# Editing a minibinder against an Aeromonas helix-turn-helix protein

The binder covers a mostly helical surface of its target, a helix-turn-helix domain-containing protein from Aeromonas. A tryptophan and several isoleucines form a hydrophobic patch there, bordered by acidic and basic side chains.

Target sequence: MDSKTLLAAYMRHKNFTQLKEVAEDLGFSEPYVSNLNSGKGQFTDELAIKLAKEVGIDPAEVIISLTAVRAKDPNVKAAWYDILKKYCAGTGAALAVACMMMGSLNSEPSATAHN

Starting binder, 94 residues: NEEEDKKILKELEIAKEILELDSDVKKVKKILKKIVKYGFSPALQILAFKFVKLNPKLEKYEDKIINAIVNSKSKKERFEKLVKILEEAIEEAN

Structure prediction before any mutation:
Amino acid sequence: MDSKTLLAAYMRHKNFTQLKEVAEDLGFSEPYVSNLNSGKGQFTDELAIKLAKEVGIDPAEVIISLTAVRAKDPNVKAAWYDILKKYCAGTGAALAVACMMMGSLNSEPSATAHN
Amino acid sequence: NEEEDKKILKELEIAKEILELDSDVKKVKKILKKIVKYGFSPALQILAFKFVKLNPKLEKYEDKIINAIVNSKSKKERFEKLVKILEEAIEEAN
């Protein structure tokens, strides 16, 4: 749920395949959009909430995610990611029932950090 | 510094309290007072969206919250608008 993930979701929603289309659509420079895609930059809260509403992503989830990304102290960052995990589990209580039928296909995978 | 570290930890504590909120308006009021005292912007936004989600009659406030975040000219203006919106929503929920 970082800025790269939100950008990808926006591109899918708009049926964009190129970052320059995002730049033209939102009135940004191509380098700015490239920095969002590489992780060198982050959306502002204002822009992130605007895009989240359009895509249909929970704005609170986006706010927590960006707060976690911006935190510099590793312990604070981990605490915000724990809050994000609990928030998503709470909002997915009804989804948890549906996911139990899908989750029976999912053995316990090892979690690895993705770059 | 030690004061900034205390504020960071306080906001985390408040965020955890927000996750455990039910529809009890008294708890929302108490949390809002803490947020305003410290000026915690992330916590304020989380509280605003959580409170509206918990209370179906407050659904109309979601767009006001989004508008305050998206269209405010400064972080200070956004914070003040969100506090006012929450105060109005709390009064309606009583």

Binder helix 1 lies along target V76 to Y87, helix 3 covers target D58 to T67, and helices 4 and 5 meet target D45 to K53. All structures here are computed, and every verdict on binding is a prediction from them, not a measurement. Each mutant is compared with the parent sequence, the best design so far.

## E11W/A15W/P42L/I46M

Binder E11, A15 and I46 touch target W80; I46 also meets target I63 and I64, and P42 rests on target T67. The mutant is predicted to weaken binding greatly. It has no reliable placement, though crowding around target W80 is a plausible cause.

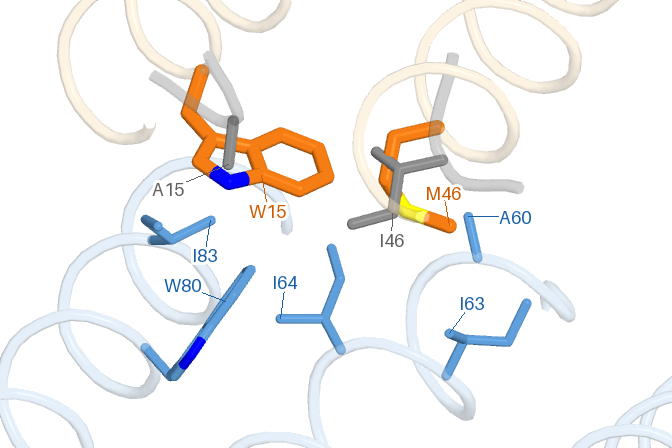
I46M and A15W near target I63, I64 and W80, with old side chains gray, new ones orange and target residues blue. The close-ups each come from a single predicted structure, whose polar contacts are dashed; the discussion ignores those that don't recur across predictions.

## E11K/K16V/F49I/I69Y

Binder E11 touches target W80, K16 target I83, F49 target P59 and A60, and I69 target I49. These edits are expected to hurt badly. The binder finds no convincing position, so contacts cannot identify the cause.

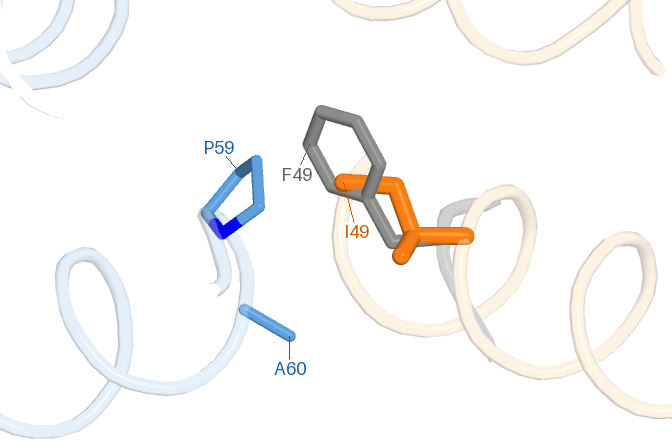
F49I, overlaid on the parent's pose, beside target P59 and A60.

## L19Y/P42R/I69V

Binder L19 lies against target I83, K86 and Y87, P42 against target T67, and I69 against target I49. The modelled interface deteriorates sharply. Y19 loses target I83, while R42 pairs with target D45 but approaches the positive target R70. V69 keeps target I49, although binder I66 loses it. Thinner hydrophobic packing may outweigh the new salt bridge.

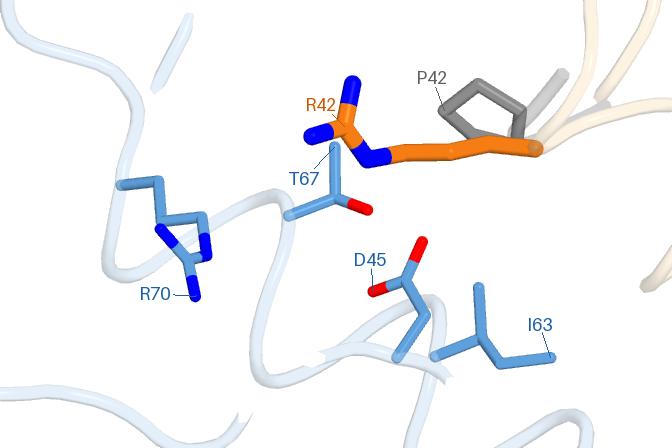
P42R with target D45, I63, T67 and R70.

## I8T/L19V/R78K/K81R

Binder I8 touches target V76, L19 spans target I83, K86 and Y87, and R78 bridges to target D45 and E46; K81 has no steady partner. The combination is predicted to strengthen binding and becomes the parent sequence. T8 keeps target V76, V19 keeps target K86 and Y87, and K78 concentrates on target E46, which binder I69 now touches too. Smaller side chains may let the helices settle better, but no edit is isolated.

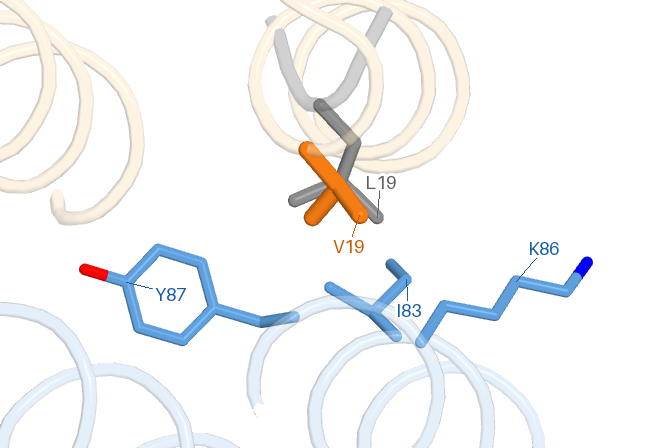
L19V with target I83, K86 and Y87.

## V19L/D24N/P42D

Binder V19 meets target K86 and Y87, P42 meets target T67, and loop residue D24 makes no lasting contact. The mutant is computed to be unfavorable. L19 trades target K86 for I83, D42 hydrogen-bonds to target T67, and binder K78 loses target E46. That broken salt bridge, or an acid placed near target D45, could explain the cost.

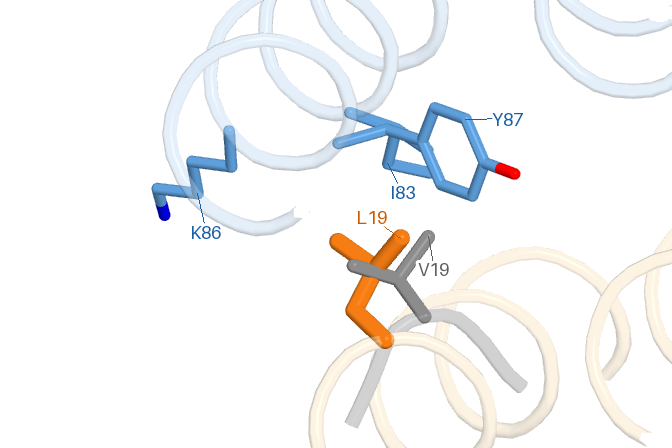
V19L beside target I83, K86 and Y87.

## E11F/Q45K/F49V/K78N

Binder E11 touches target W80, Q45 hydrogen-bonds to target D45, F49 covers target I49, P59 and I63, and K78 pairs with target E46. The edits are predicted to diminish binding greatly. K45 bridges to both target acids and F11 adds target T67, but V49 loses target I49 and I63, N78 only grazes target E46, and binder I46 leaves target W80. New charge pairs apparently cannot replace that packing.

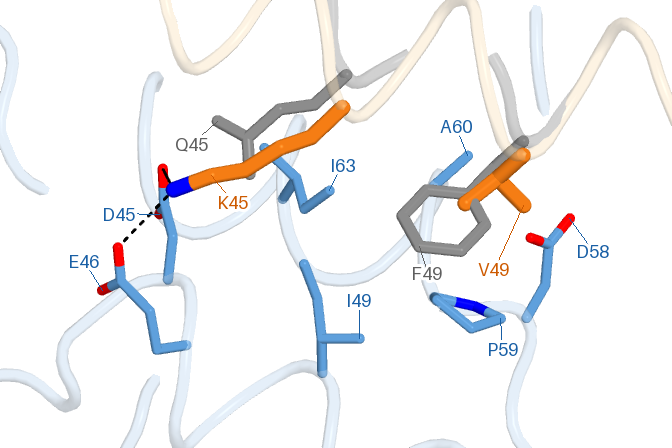
Q45K and F49V among target D45, E46, I49, P59 and I63.

## T8D/D63E/V70L/K78L

Binder T8 touches target V76, and V70 skims target E46 and K50. Binder D63 and K78 pair with target K53 and E46, respectively. The modelled interface deteriorates severely. L70 settles against target E46, but both salt bridges vanish, as does binder Q45's hydrogen bond, suggesting that this polar border matters.

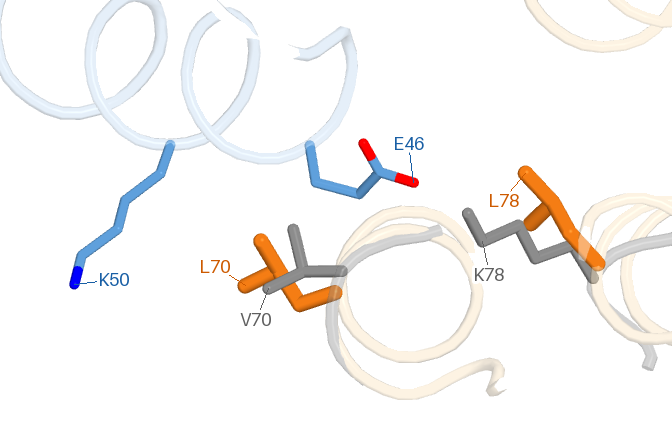
V70L and K78L with target E46 and K50.

## V19E/Q45F/F49P/V70D

Binder V19 meets target K86 and Y87, Q45 target D45 and I63, and F49 target I49, P59 and I63; V70 brushes target E46 and K50. The set is computed to be highly unfavorable. No dependable complex emerges; proline may disrupt helix 3 while removing its aromatic contact.

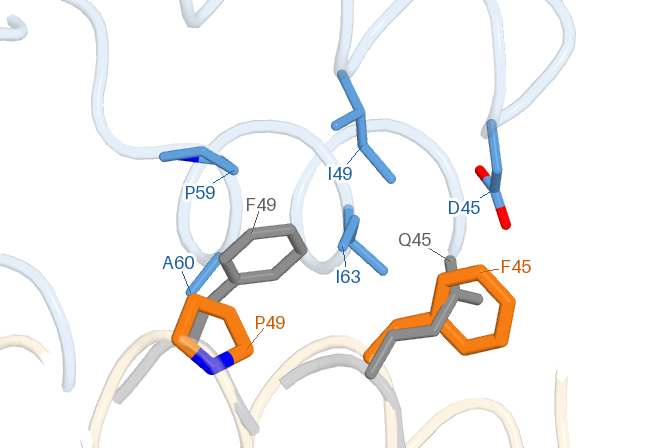
F49P and Q45F, superposed on the parent's pose, near target D45, I49, P59 and I63.

## T8I/E11F/A15L/K78F

Binder T8 touches target V76, E11 target W80, and A15 target W80 and I83, while K78 pairs with target E46. This mutant is expected to hurt considerably. Its placement is uncertain. As with tryptophan earlier, position 15 may lack room for the larger residue, and phenylalanine at 78 cannot form a salt bridge.

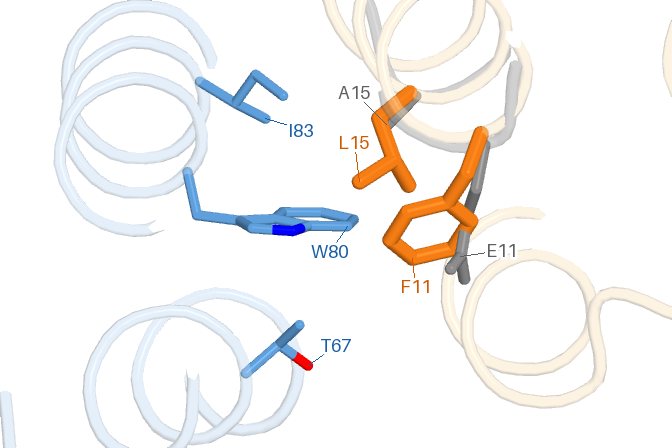
A15L and E11F, laid onto the parent's pose, with target T67, W80 and I83.

## E2S/K7R/P42K

Binder E2 and K7, in helix 1, have no steady partners; P42 rests on target T67. The edits are predicted to boost binding and are carried into the parent sequence. K42 lies along target I63 and T67 and pairs with target D45, despite nearby target R70. Binder V19 gains target I83, while E11 and Q45 lose their contacts.

Lysine plausibly contributes both a greasy stem and a charged tip, though the other edits may matter. Arginine made the same salt bridge in a mutant that fared poorly, so charge alone is no guarantee.

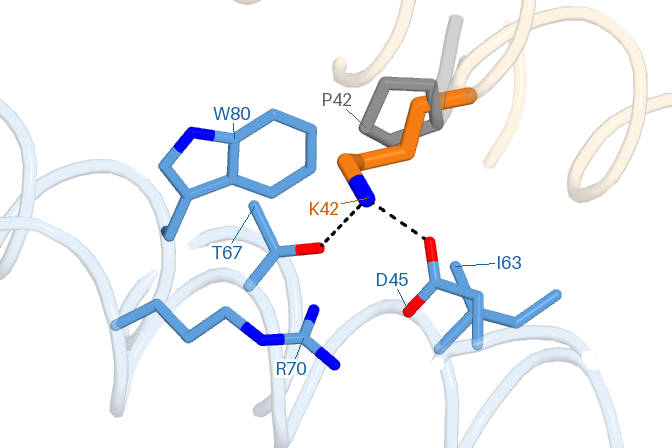
P42K among target D45, I63, T67 and R70.

## V19P/E20K/F49H

Binder V19 touches target I83 and Y87, E20 grazes target K86, and F49 covers target I49, P59 and I63. The modelled interface deteriorates. P19 loses target I83, and H49 reaches only target P59 and A60. Reduced hydrophobic cover and a proline in helix 1 are both plausible costs.

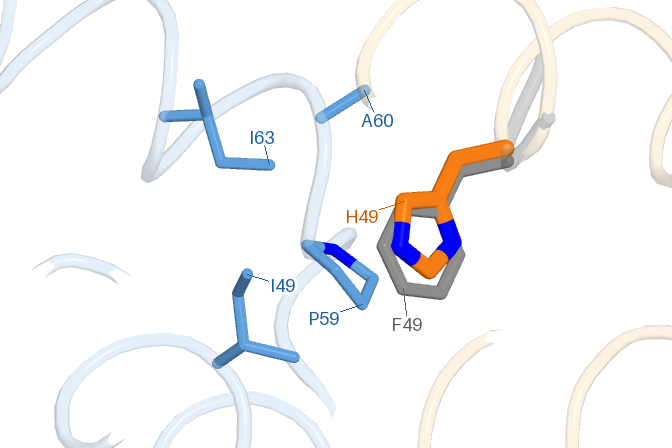
F49H with target I49, P59, A60 and I63.

## T8V/L12Y/K16Y

Along helix 1, T8 meets target V76, L12 target A79 and W80, and K16 target I83. The mutant is predicted to weaken binding substantially. Y12 adds target I83, Y16 moves to target K86, and binder V19 loses target I83. Two bulky rings may spoil the helix's fit, though the contacts hardly explain so large a drop.

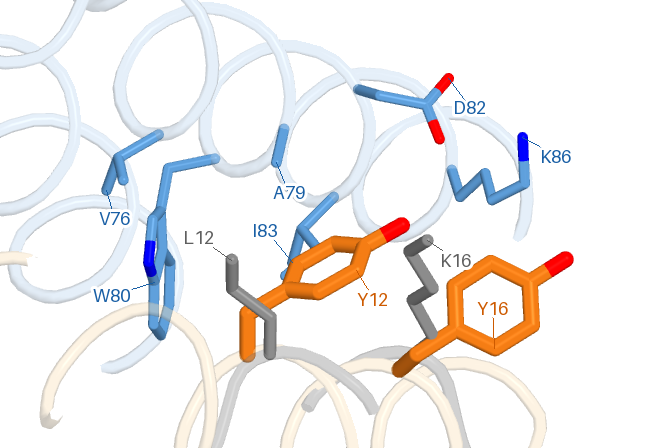
L12Y and K16Y against target A79, W80, I83 and K86.

## L12I/E20L/K42Y/E62R

Binder L12 touches target A79 and W80, E20 skims target K86, and K42 and E62 pair with target D45 and K53, respectively. The changes are expected to hurt. I12 adds target V76, but Y42 keeps only target T67 and R62 merely brushes target P59. Losing both salt bridges is the likely cost.

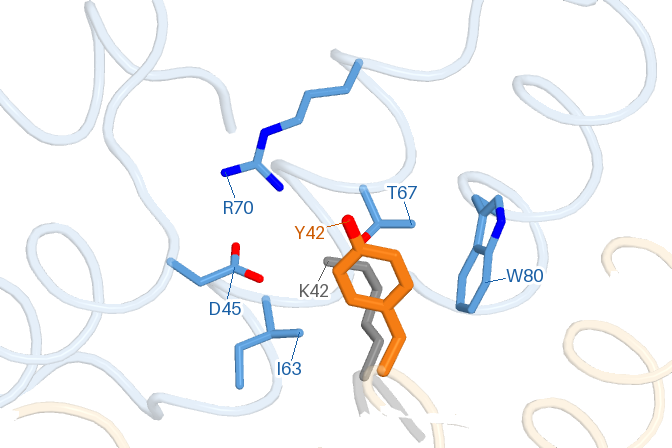
K42Y near target D45, I63, T67 and R70.

## A15R/I46V/F49L/K78R

Binder A15 touches target W80, I46 target I63, I64 and W80, and F49 target I49, P59 and I63; K78 pairs with target E46. The mutant is computed to be strongly unfavorable. Without a trustworthy bound arrangement, crowding at 15 and reduced packing from helix 3 remain guesses.

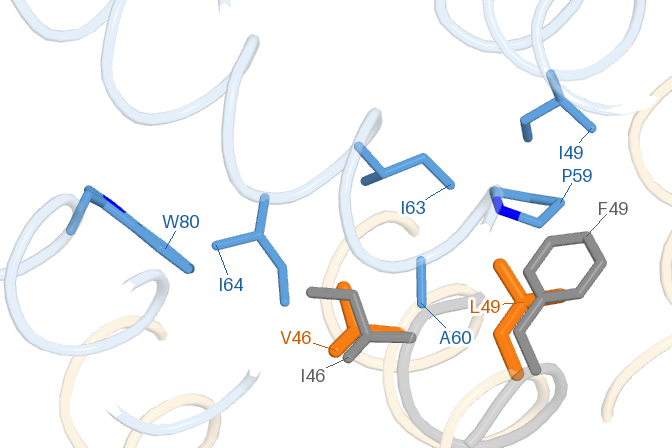
F49L and I46V with target I49, P59, I63, I64 and W80.

## L12E/F49V/K50A/I66Q

Binder L12 meets target A79 and W80, F49 target I49, P59 and I63, K50 target Y87, and I66 target I49 and K53. The edits are predicted to diminish binding. The binder shifts: E12 ends up near the like-charged target D73, V49 touches target A60 and I63, and Q66 hydrogen-bonds to target K53. A charge on helix 1's hydrophobic face may drive the movement.

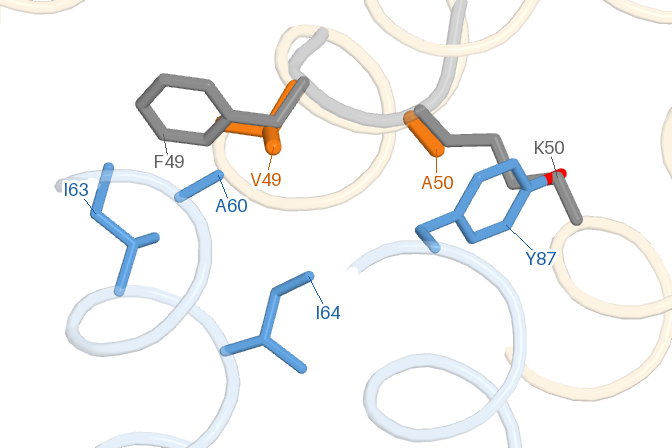
F49V and K50A near target A60, I63 and Y87, with the parent overlaid on the new pose.

## T8S/K16I/I46L/K78E

Binder T8 touches target V76, K16 target I83, and I46 target I63, I64 and W80; K78 pairs with target E46. The modelled interface deteriorates markedly. I16 and L46 retain their partners, but S8 loses contact and E78 faces target E46. Repulsion probably contributes, even though binder K75 picks up that acid.

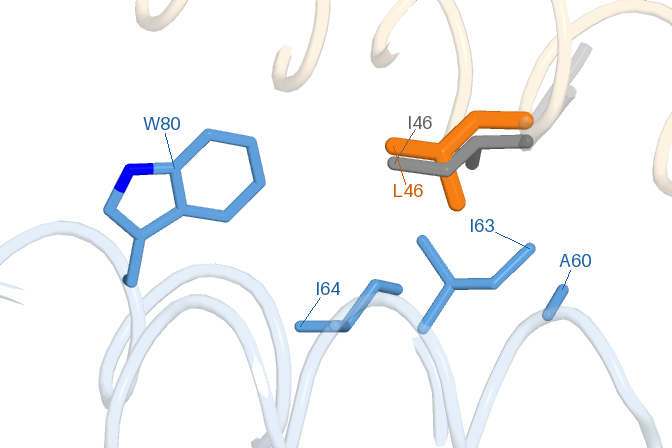
I46L among target A60, I63, I64 and W80.

## The design with E2S/K7R/I8T/L19V/P42K/R78K/K81R

The best design combines I8T/L19V/R78K/K81R with E2S/K7R/P42K. Its interface is modelled with confidence, and it is predicted to bind far better than the start.

Final sequence: NSEEDKRTLKELEIAKEIVELDSDVKKVKKILKKIVKYGFSKALQILAFKFVKLNPKLEKYEDKIINAIVNSKSKKEKFERLVKILEEAIEEAN

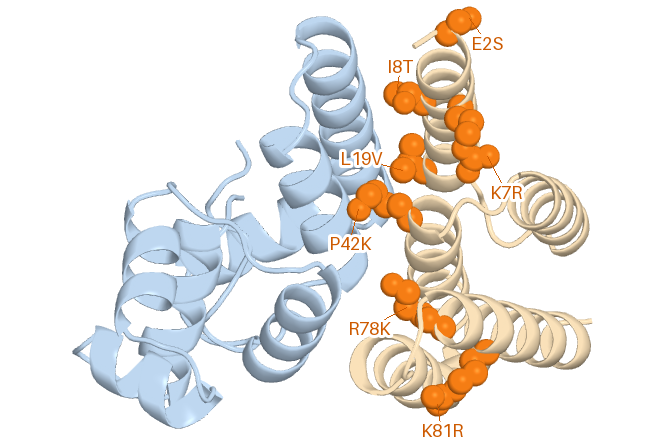
The final complex, with the target pale blue, the binder pale orange and side chains that differ from the start as orange spheres.

## What this target wants

The predictions favor a closely fitted hydrophobic center: binder L12, A15 and I46 around target W80, and F49 across target I49, P59 and I63. Compact T8 and V19 flank it, with the stem of K16 on target I83 and binder I66 and I69 on target I49.

At the border they favor complementary charges: binder K42 and K78 for target D45 and E46, binder K53 for target D58, and binder E62 and D63 for target K53.

Because the edits came in groups, individual preferences remain inferences. Still, the predictions argue against enlarging binder A15, replacing F49, putting charge or a bulky ring at 12, introducing proline at 19 or 49, and giving up the positive charge at 42 or 78.